We begin with an 89-residue helical minibinder and its target, a bacterial protein of the DUF3820 family.

Target sequence: MNLDPTSLIKLNTTQMPYGKFRGVHLIDLPEPYVLWTYENQLPAGSLGELFKELYEIKVNGLEGLVKKIGNGANFN

Starting binder: DPEDGLSEEEAIRLMDELQEFYHIEASKGNVEKAKEFIKEKLKELKSPRRIAERIYRILKREAEEQEAVAEFLKVFIQVMVELGWMEPQ

This is the structural model for those sequences.
Amino acid sequence: MNLDPTSLIKLNTTQMPYGKFRGVHLIDLPEPYVLWTYENQLPAGSLGELFKELYEIKVNGLEGLVKKIGNGANFN
Amino acid sequence: DPEDGLSEEEAIRLMDELQEFYHIEASKGNVEKAKEFIKEKLKELKSPRRIAERIYRILKREAEEQEAVAEFLKVFIQVMVELGWMEPQ
């Protein structure tokens, strides 16, 4: 597992740009959708790279940690 | 915009369909197939150029905050240039 801090922040701030979950932050996407998309419809470019990290986070149950990292940016 | 026959919601759904197809096909190396799909979907409309310009404005706004949208916008611009609706960048 290769968790880059910049990518983790992006998972908290990037919204899905299309589809059924348009506007939902990537970290909040349902696990079944993330797994299926990773396996069958991986997006191109920067979004695809974020989905690779998101897949690992979902499989390892690390959503809480990733959200905590994003929320830390909102504290003094 | 009622003048082009699509509601705001309908234009967003079309934009979503085009962007989704692009991201899926481009990840397989099929960028030209994605561009042809965009052209075909636009040609089905009563006012293809007017709708494309409307989608362009939405994409331009969203691209300011979303890198993936900016990546798609570059391809959408290429389509508009190829159709003669925008000058080459």
């Amino acid at each position: 597992m290769n968790l880059d801090p910049t990518s983790l922040i992006k998972l908290n701030t990037t919204q899905m740009p299309y589809g059924k979950f348009r506007g939902v932050h990537l970290i909040d996407l349902p696990e079944p959708y993330v797994l299926w998309t990773y396996e069958n419809q991986l997006p191109a470019g920067s979004l695809g790279e974020l989905f690779k990290e998101l897949y690992e986070i979902k499989v390892n149950g690390l959503e809480g940690l990733v959200k905590k990292i994003g929320n830390g940016a909102n504290f003094n | 915009d009622p003048e082009d026959g699509l509601s705001e919601e309908e234009a967003i759904r079309l934009m979503d369909e085009l962007q989704e197809f692009y991201h899926i096909e481009a990840s397989k190396g099929n960028v030209e197939k994605a561009k042809e799909f965009i052209k075909e979907k636009l040609k089905e409309l009563k006012s293809p150029r007017r709708i494309a310009e409307r989608i362009y404005r939405i994409l331009k706004r969203e691209a300011e905050e979303q890198e993936a949208v900016a990546e798609f916008l570059k391809v959408f611009i290429q389509v508009m240039v190829e159709l003669g609706w925008m000058e080459p960048q």

Every structure and binding outcome here comes from computation, not from experiment.

The binder's first helix lies along the target's loops. Its Asp16, Gln19, Glu20 and His23 gather around the target's Tyr18, while His23, Ile24 and Ser27 meet the target's stretch from Gln41 to Ala44. From the fourth helix, Glu67, Ala68 and Glu71 reach the target's Lys10, Ser46 and Leu47. The binder's Asp16 and Glu62 form salt bridges with the target's Arg22.

All edits are to the binder, and we compare each variant with the parent sequence, meaning the best design so far.

## Positions 27 and 67

Next to the parent sequence, the variant with p.Ser27Asp and p.Glu67Gln is predicted to bind far worse. No reliable pose emerges. Aspartate puts a charge where serine hydrogen-bonded to the target's Leu42 backbone, and glutamine removes the charge that paired with the target's Lys10. Either could be responsible.

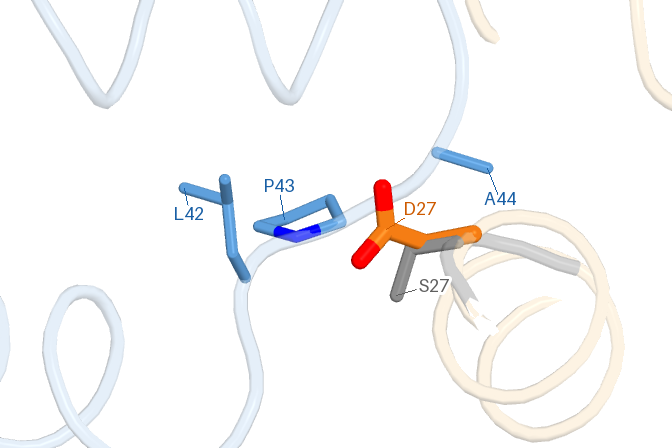
The p.Ser27Asp edit beside Leu42, Pro43 and Ala44, with the old side chain gray, the new one orange and target residues blue. Only one of the repeated predictions is pictured each time, with dashes for its possible hydrogen bonds; the text counts only contacts that most of the models share.

## Position 27

The complex bearing p.Ser27Ala is likely about as tight as the parent's. Alanine gives up the hydrogen bond to the target's Leu42 but still rests against Ala44, and the binder's Gln66 picks up a bond to the target's Gln15 backbone. The hydroxyl seems dispensable, though the parent sequence stays.

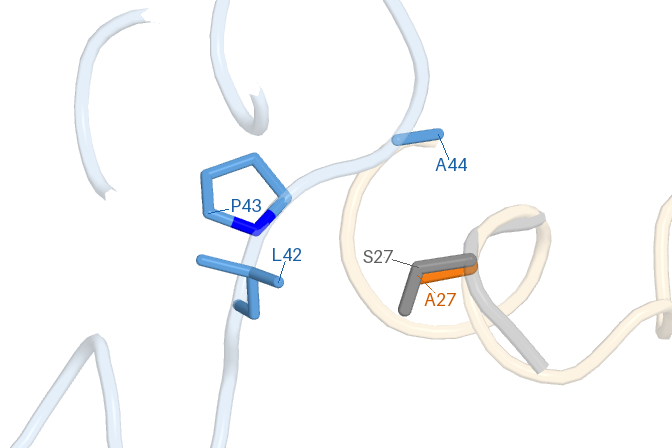
The p.Ser27Ala edit with the target's Leu42, Pro43 and Ala44.

## Positions 19 and 20

With p.Gln19Ser and p.Glu20Gln, the binder loses predicted affinity. Both positions still touch the target's Tyr18, and Gln20 adds a hydrogen bond to the target's Gln41. The shorter serine, however, drops the bond to the target's Pro17 backbone. We cannot separate these effects.

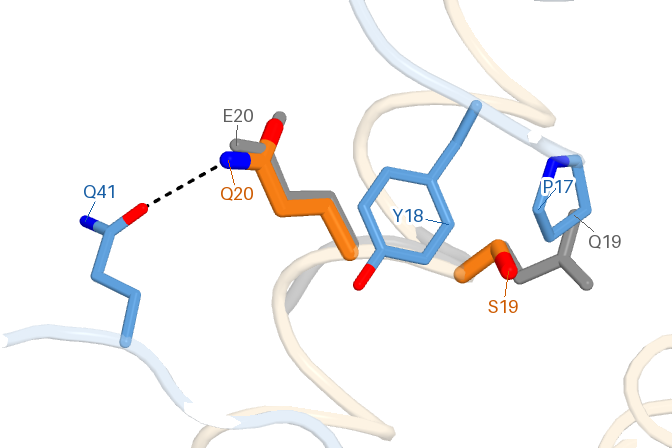
The p.Glu20Gln and p.Gln19Ser edits with the target's Pro17, Tyr18 and Gln41.

## Positions 27 and 67 again

The variant with p.Ser27Asp and p.Glu67Asn is expected to bind far worse, and it cannot be placed with confidence. Again we have a carboxylate aimed at a backbone carbonyl region and a neutral amide facing the target's Lys10, so the same suspects remain.

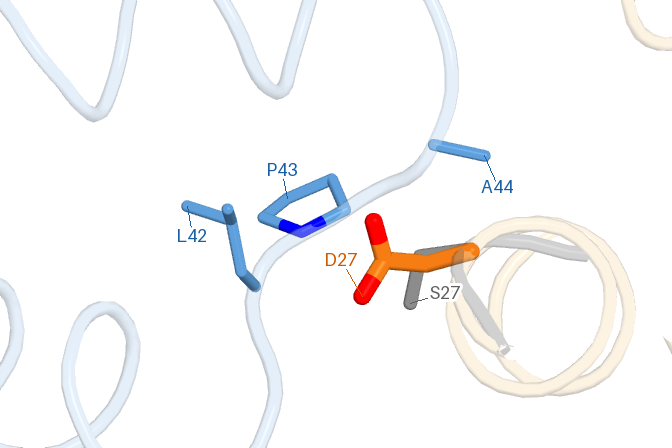
The p.Ser27Asp edit near the target's Leu42, Pro43 and Ala44.

## Positions 16 and 67

The complex bearing p.Asp16Asn and p.Glu67Phe is likely looser. Asn16 swaps the salt bridge with the target's Arg22 for a hydrogen bond. Phe67 gives up the bridge to Lys10 and instead lies against the target's Lys10, Thr14, Ser46 and Leu50. The added packing apparently does not repay the lost charge pairing.

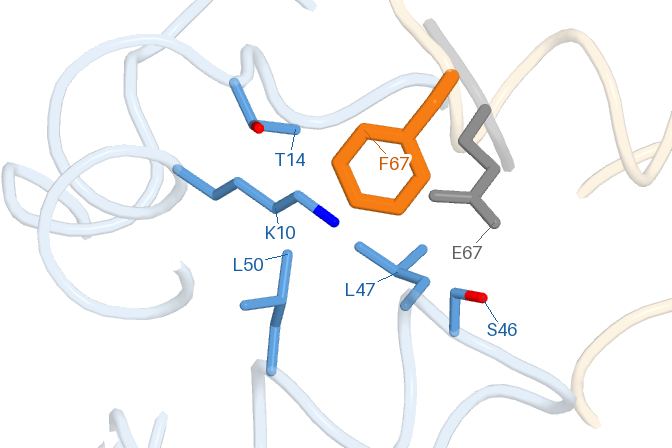
The p.Glu67Phe edit among the target's Lys10, Thr14, Ser46, Leu47 and Leu50.

## Positions 26 and 27

With p.Ala26Leu and p.Ser27Pro, the binder loses much of its predicted affinity, and its pose is uncertain. Both original residues are small and near the target's Ala44. Leucine may crowd that spot, and proline may distort the helix at this point.

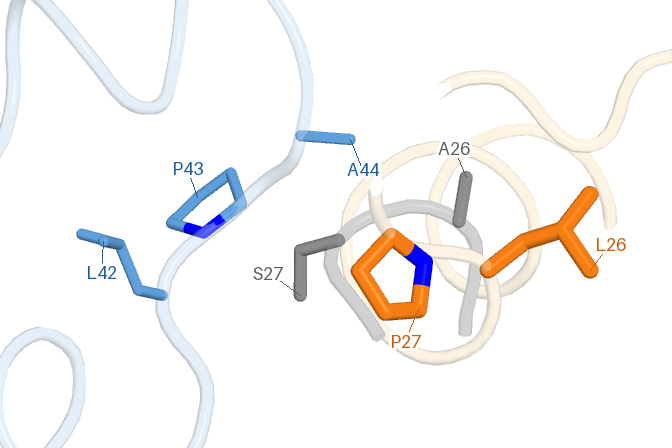
The p.Ser27Pro and p.Ala26Leu edits by the target's Leu42, Pro43 and Ala44.

## Positions 19 and 71

The variant with p.Gln19Asn and p.Glu71Asp is modelled as binding far worse, with no dependable pose. Each edit keeps the functional group but shortens it by a carbon. Reach may matter, since Gln19 bonded to the target's Pro17 backbone, and Glu71 to both the backbone and side chain of the target's Ser46.

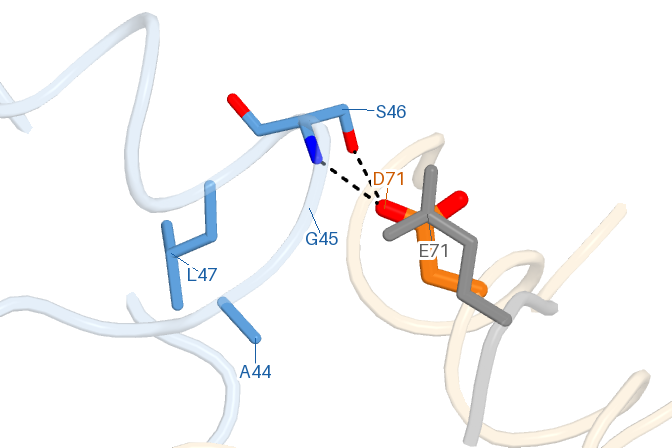
The p.Glu71Asp edit with the target's Ala44, Gly45, Ser46 and Leu47.

## Positions 19 and 26

The complex bearing p.Gln19Tyr and p.Ala26Met is likely far looser, and its arrangement is unresolved. Both edits add bulk, one by the target's Pro17 and Tyr18, the other where alanine only grazed the target's Ala44. Crowding is plausible at either site.

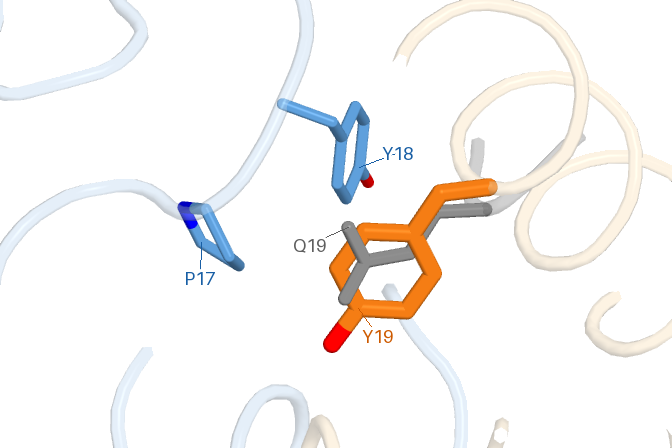
The p.Gln19Tyr edit beside the target's Pro17 and Tyr18.

## Positions 27 and 57

With p.Ser27Gly and p.Arg57Lys, the binder roughly keeps its predicted affinity. Glycine just brushes the target's Leu42, Pro43 and Ala44, and position 57 makes no lasting contact either way. The binder's Asp16 also loses its bridge to the target's Arg22, at no evident cost. Neither edit is kept.

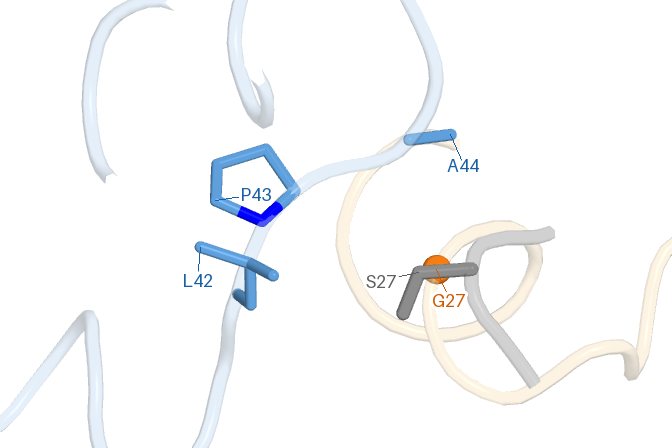
The p.Ser27Gly edit with the target's Leu42, Pro43 and Ala44.

## Positions 20 and 66

The variant with p.Glu20Asp and p.Gln66Met is predicted to bind far worse and finds no convincing pose. Aspartate has less chain to lay against the target's Tyr18, while methionine removes a polar amide from beside the target's Gln15. Which matters more is unclear.

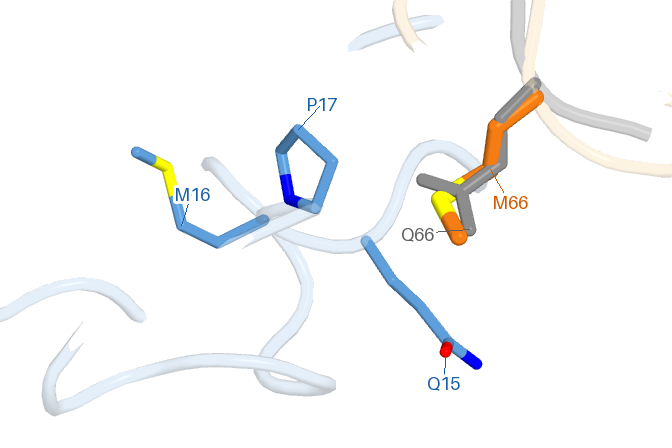
The p.Gln66Met edit near the target's Gln15, Met16 and Pro17.

## Positions 16 and 71

The complex bearing p.Asp16Glu and p.Glu71Leu is likely far looser, with no trustworthy pose. Glutamate preserves the charge facing the target's Arg22, whereas leucine cannot hydrogen-bond to the target's Ser46 through its side chain. That makes position 71 the stronger suspect, though it is not tested alone.

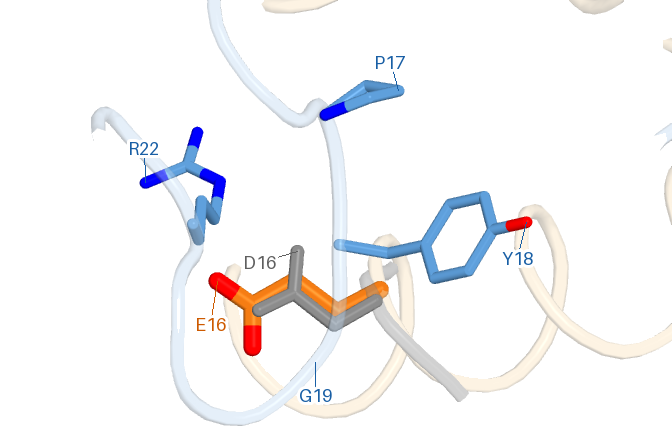
The p.Asp16Glu edit with the target's Pro17, Tyr18, Gly19 and Arg22.

## Positions 24 and 69

With p.Ile24Met and p.Val69Phe, the binder loses predicted affinity, and its placement is in doubt. Ile24 leaned on the target's Gln41, and Val69 scarcely reached the target's Pro17. Longer or larger side chains may fit poorly here, but these light contacts explain little.

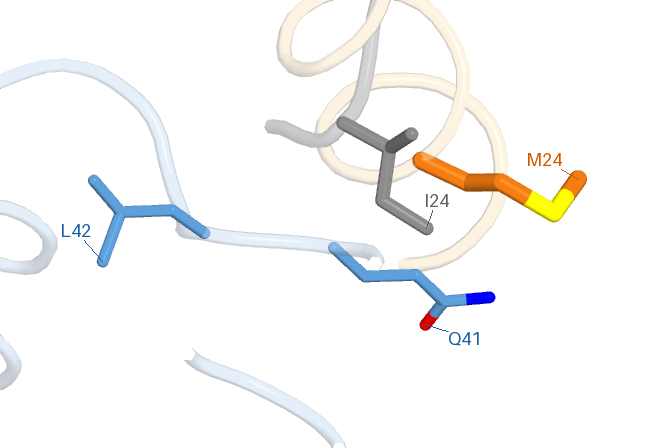
The p.Ile24Met edit beside the target's Gln41 and Leu42.

## Positions 23 and 45

The variant with p.His23Tyr and p.Leu45Arg is predicted to bind better, and it becomes the parent sequence. Tyr23 retains histidine's contacts with the target's Tyr18 and Pro43, and extends to Pro17 and Leu47. Its backbone still bonds to the target's Ala44, although histidine's side-chain bond there is gone.

Elsewhere, the binder's Gln66 bonds to the target's Gln15 backbone, while Gln19 lets go of Pro17. Position 45 stays clear of the interface, so a larger ring filling a nonpolar patch is the likelier explanation, though the edits arrive together.

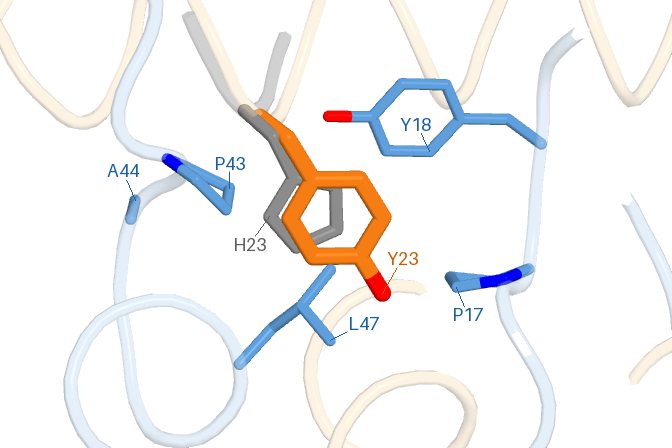
The p.His23Tyr edit among the target's Pro17, Tyr18, Pro43, Ala44 and Leu47.

## Positions 27 and 71

The complex bearing p.Ser27Ile and p.Glu71Ser is likely far looser than the new parent's, and no clear pose is found. Branched isoleucine may be too bulky against the target's Leu42 and Ala44, and serine may be too short to reach the target's Ser46.

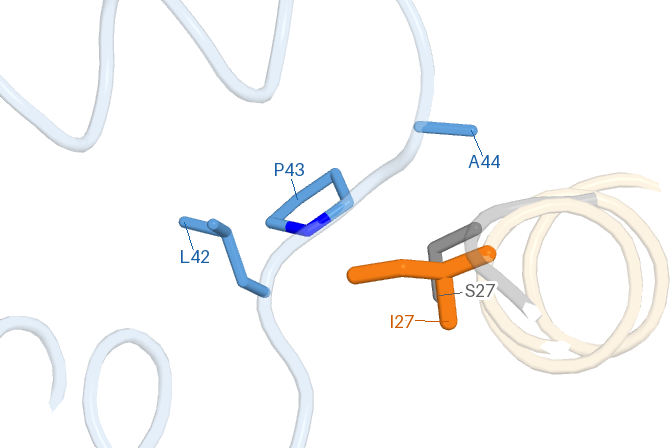
The p.Ser27Ile edit with the target's Leu42, Pro43 and Ala44.

## Position 16

With p.Asp16Pro, the binder gains predicted affinity, and we carry the edit forward. Aspartate was touching the target's Tyr18 and Arg22, by now without a salt bridge. Proline touches only Arg22, and the binder's Glu62 loses its own bridge to that residue. The contacts do not account for the gain; perhaps the rigid ring favors a useful local shape.

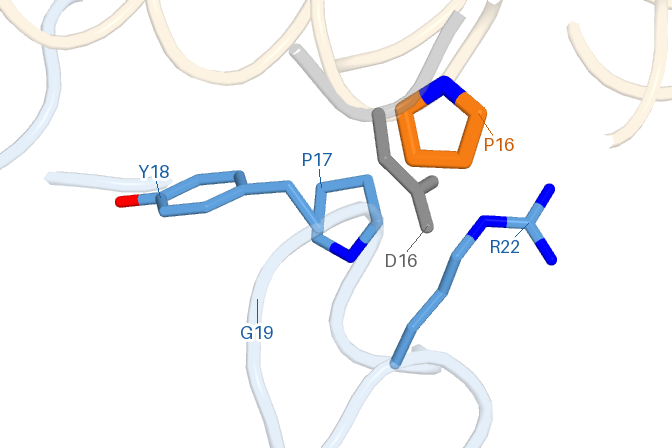
The p.Asp16Pro edit by the target's Pro17, Tyr18, Gly19 and Arg22.

## Positions 27 and 66

The variant with p.Ser27Ala and p.Gln66Asn is expected to bind better, and it takes over as the parent sequence. Alanine trades the hydrogen bond to the target's Leu42 for a fit against Pro43 as well as Ala44. Asn66 keeps the bond to the target's Gln15 backbone, and the binder's Glu62 regains its bridge to Arg22. Alanine alone made little difference earlier, which hints at a role for asparagine, but the surrounding sequence has since changed.

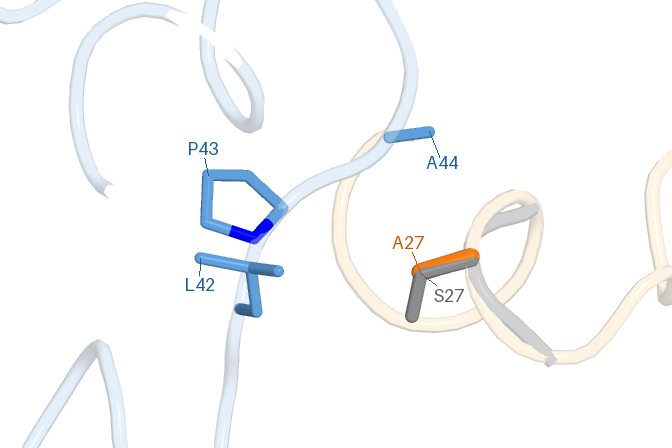
The p.Ser27Ala edit against the target's Leu42, Pro43 and Ala44.

## Positions 19 and 27

The complex bearing p.Gln19Val and p.Ala27Tyr is likely far looser, and it lacks a credible pose. Gln19 was only skimming the target's Pro17 and Arg22, while Ala27 sat close against the target's Pro43 and Ala44. A tyrosine ring probably has no room there, though valine may contribute too.

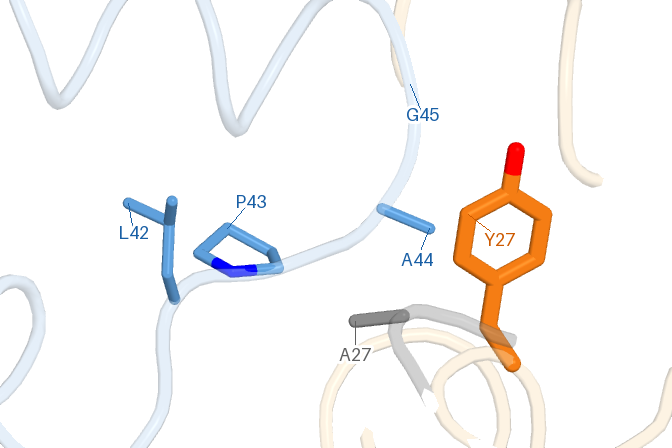
The p.Ala27Tyr edit, laid onto the earlier design's pose, with the target's Leu42, Pro43, Ala44 and Gly45.

## What this target wants

The best design carries p.Asp16Pro, p.His23Tyr, p.Ser27Ala, p.Leu45Arg and p.Gln66Asn. It is predicted to bind far better than the starting binder, with a confidently modelled interface.

Final binder: DPEDGLSEEEAIRLMPELQEFYYIEAAKGNVEKAKEFIKEKLKERKSPRRIAERIYRILKREAEENEAVAEFLKVFIQVMVELGWMEPQ

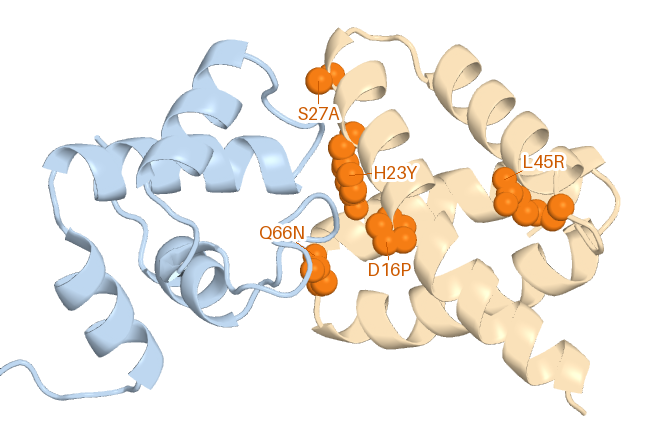
The whole final complex, with the target pale blue, the binder pale orange and the side chains that differ from the start as orange spheres.

On the binder's first helix, the predictions favor tyrosine at 23, spanning the target's Pro17, Tyr18, Pro43 and Leu47, and a small residue such as alanine at 27. They favor proline at 16 beside the target's Arg22, with Glu20 and Ile24 retained against the target's Tyr18 and Gln41.

Further along the binder, they favor an amide at 66 for the target's Gln15 backbone, alanine at 68 against the target's Leu47, and glutamates at 62, 67 and 71 for the target's Arg22, Lys10 and Ser46 respectively.

They argue against bulk at binder positions 26 and 27, aspartate or proline at 27, and replacing Gln19, Glu67 or Glu71. Each of those warnings comes from paired edits, so it is less certain for any one position.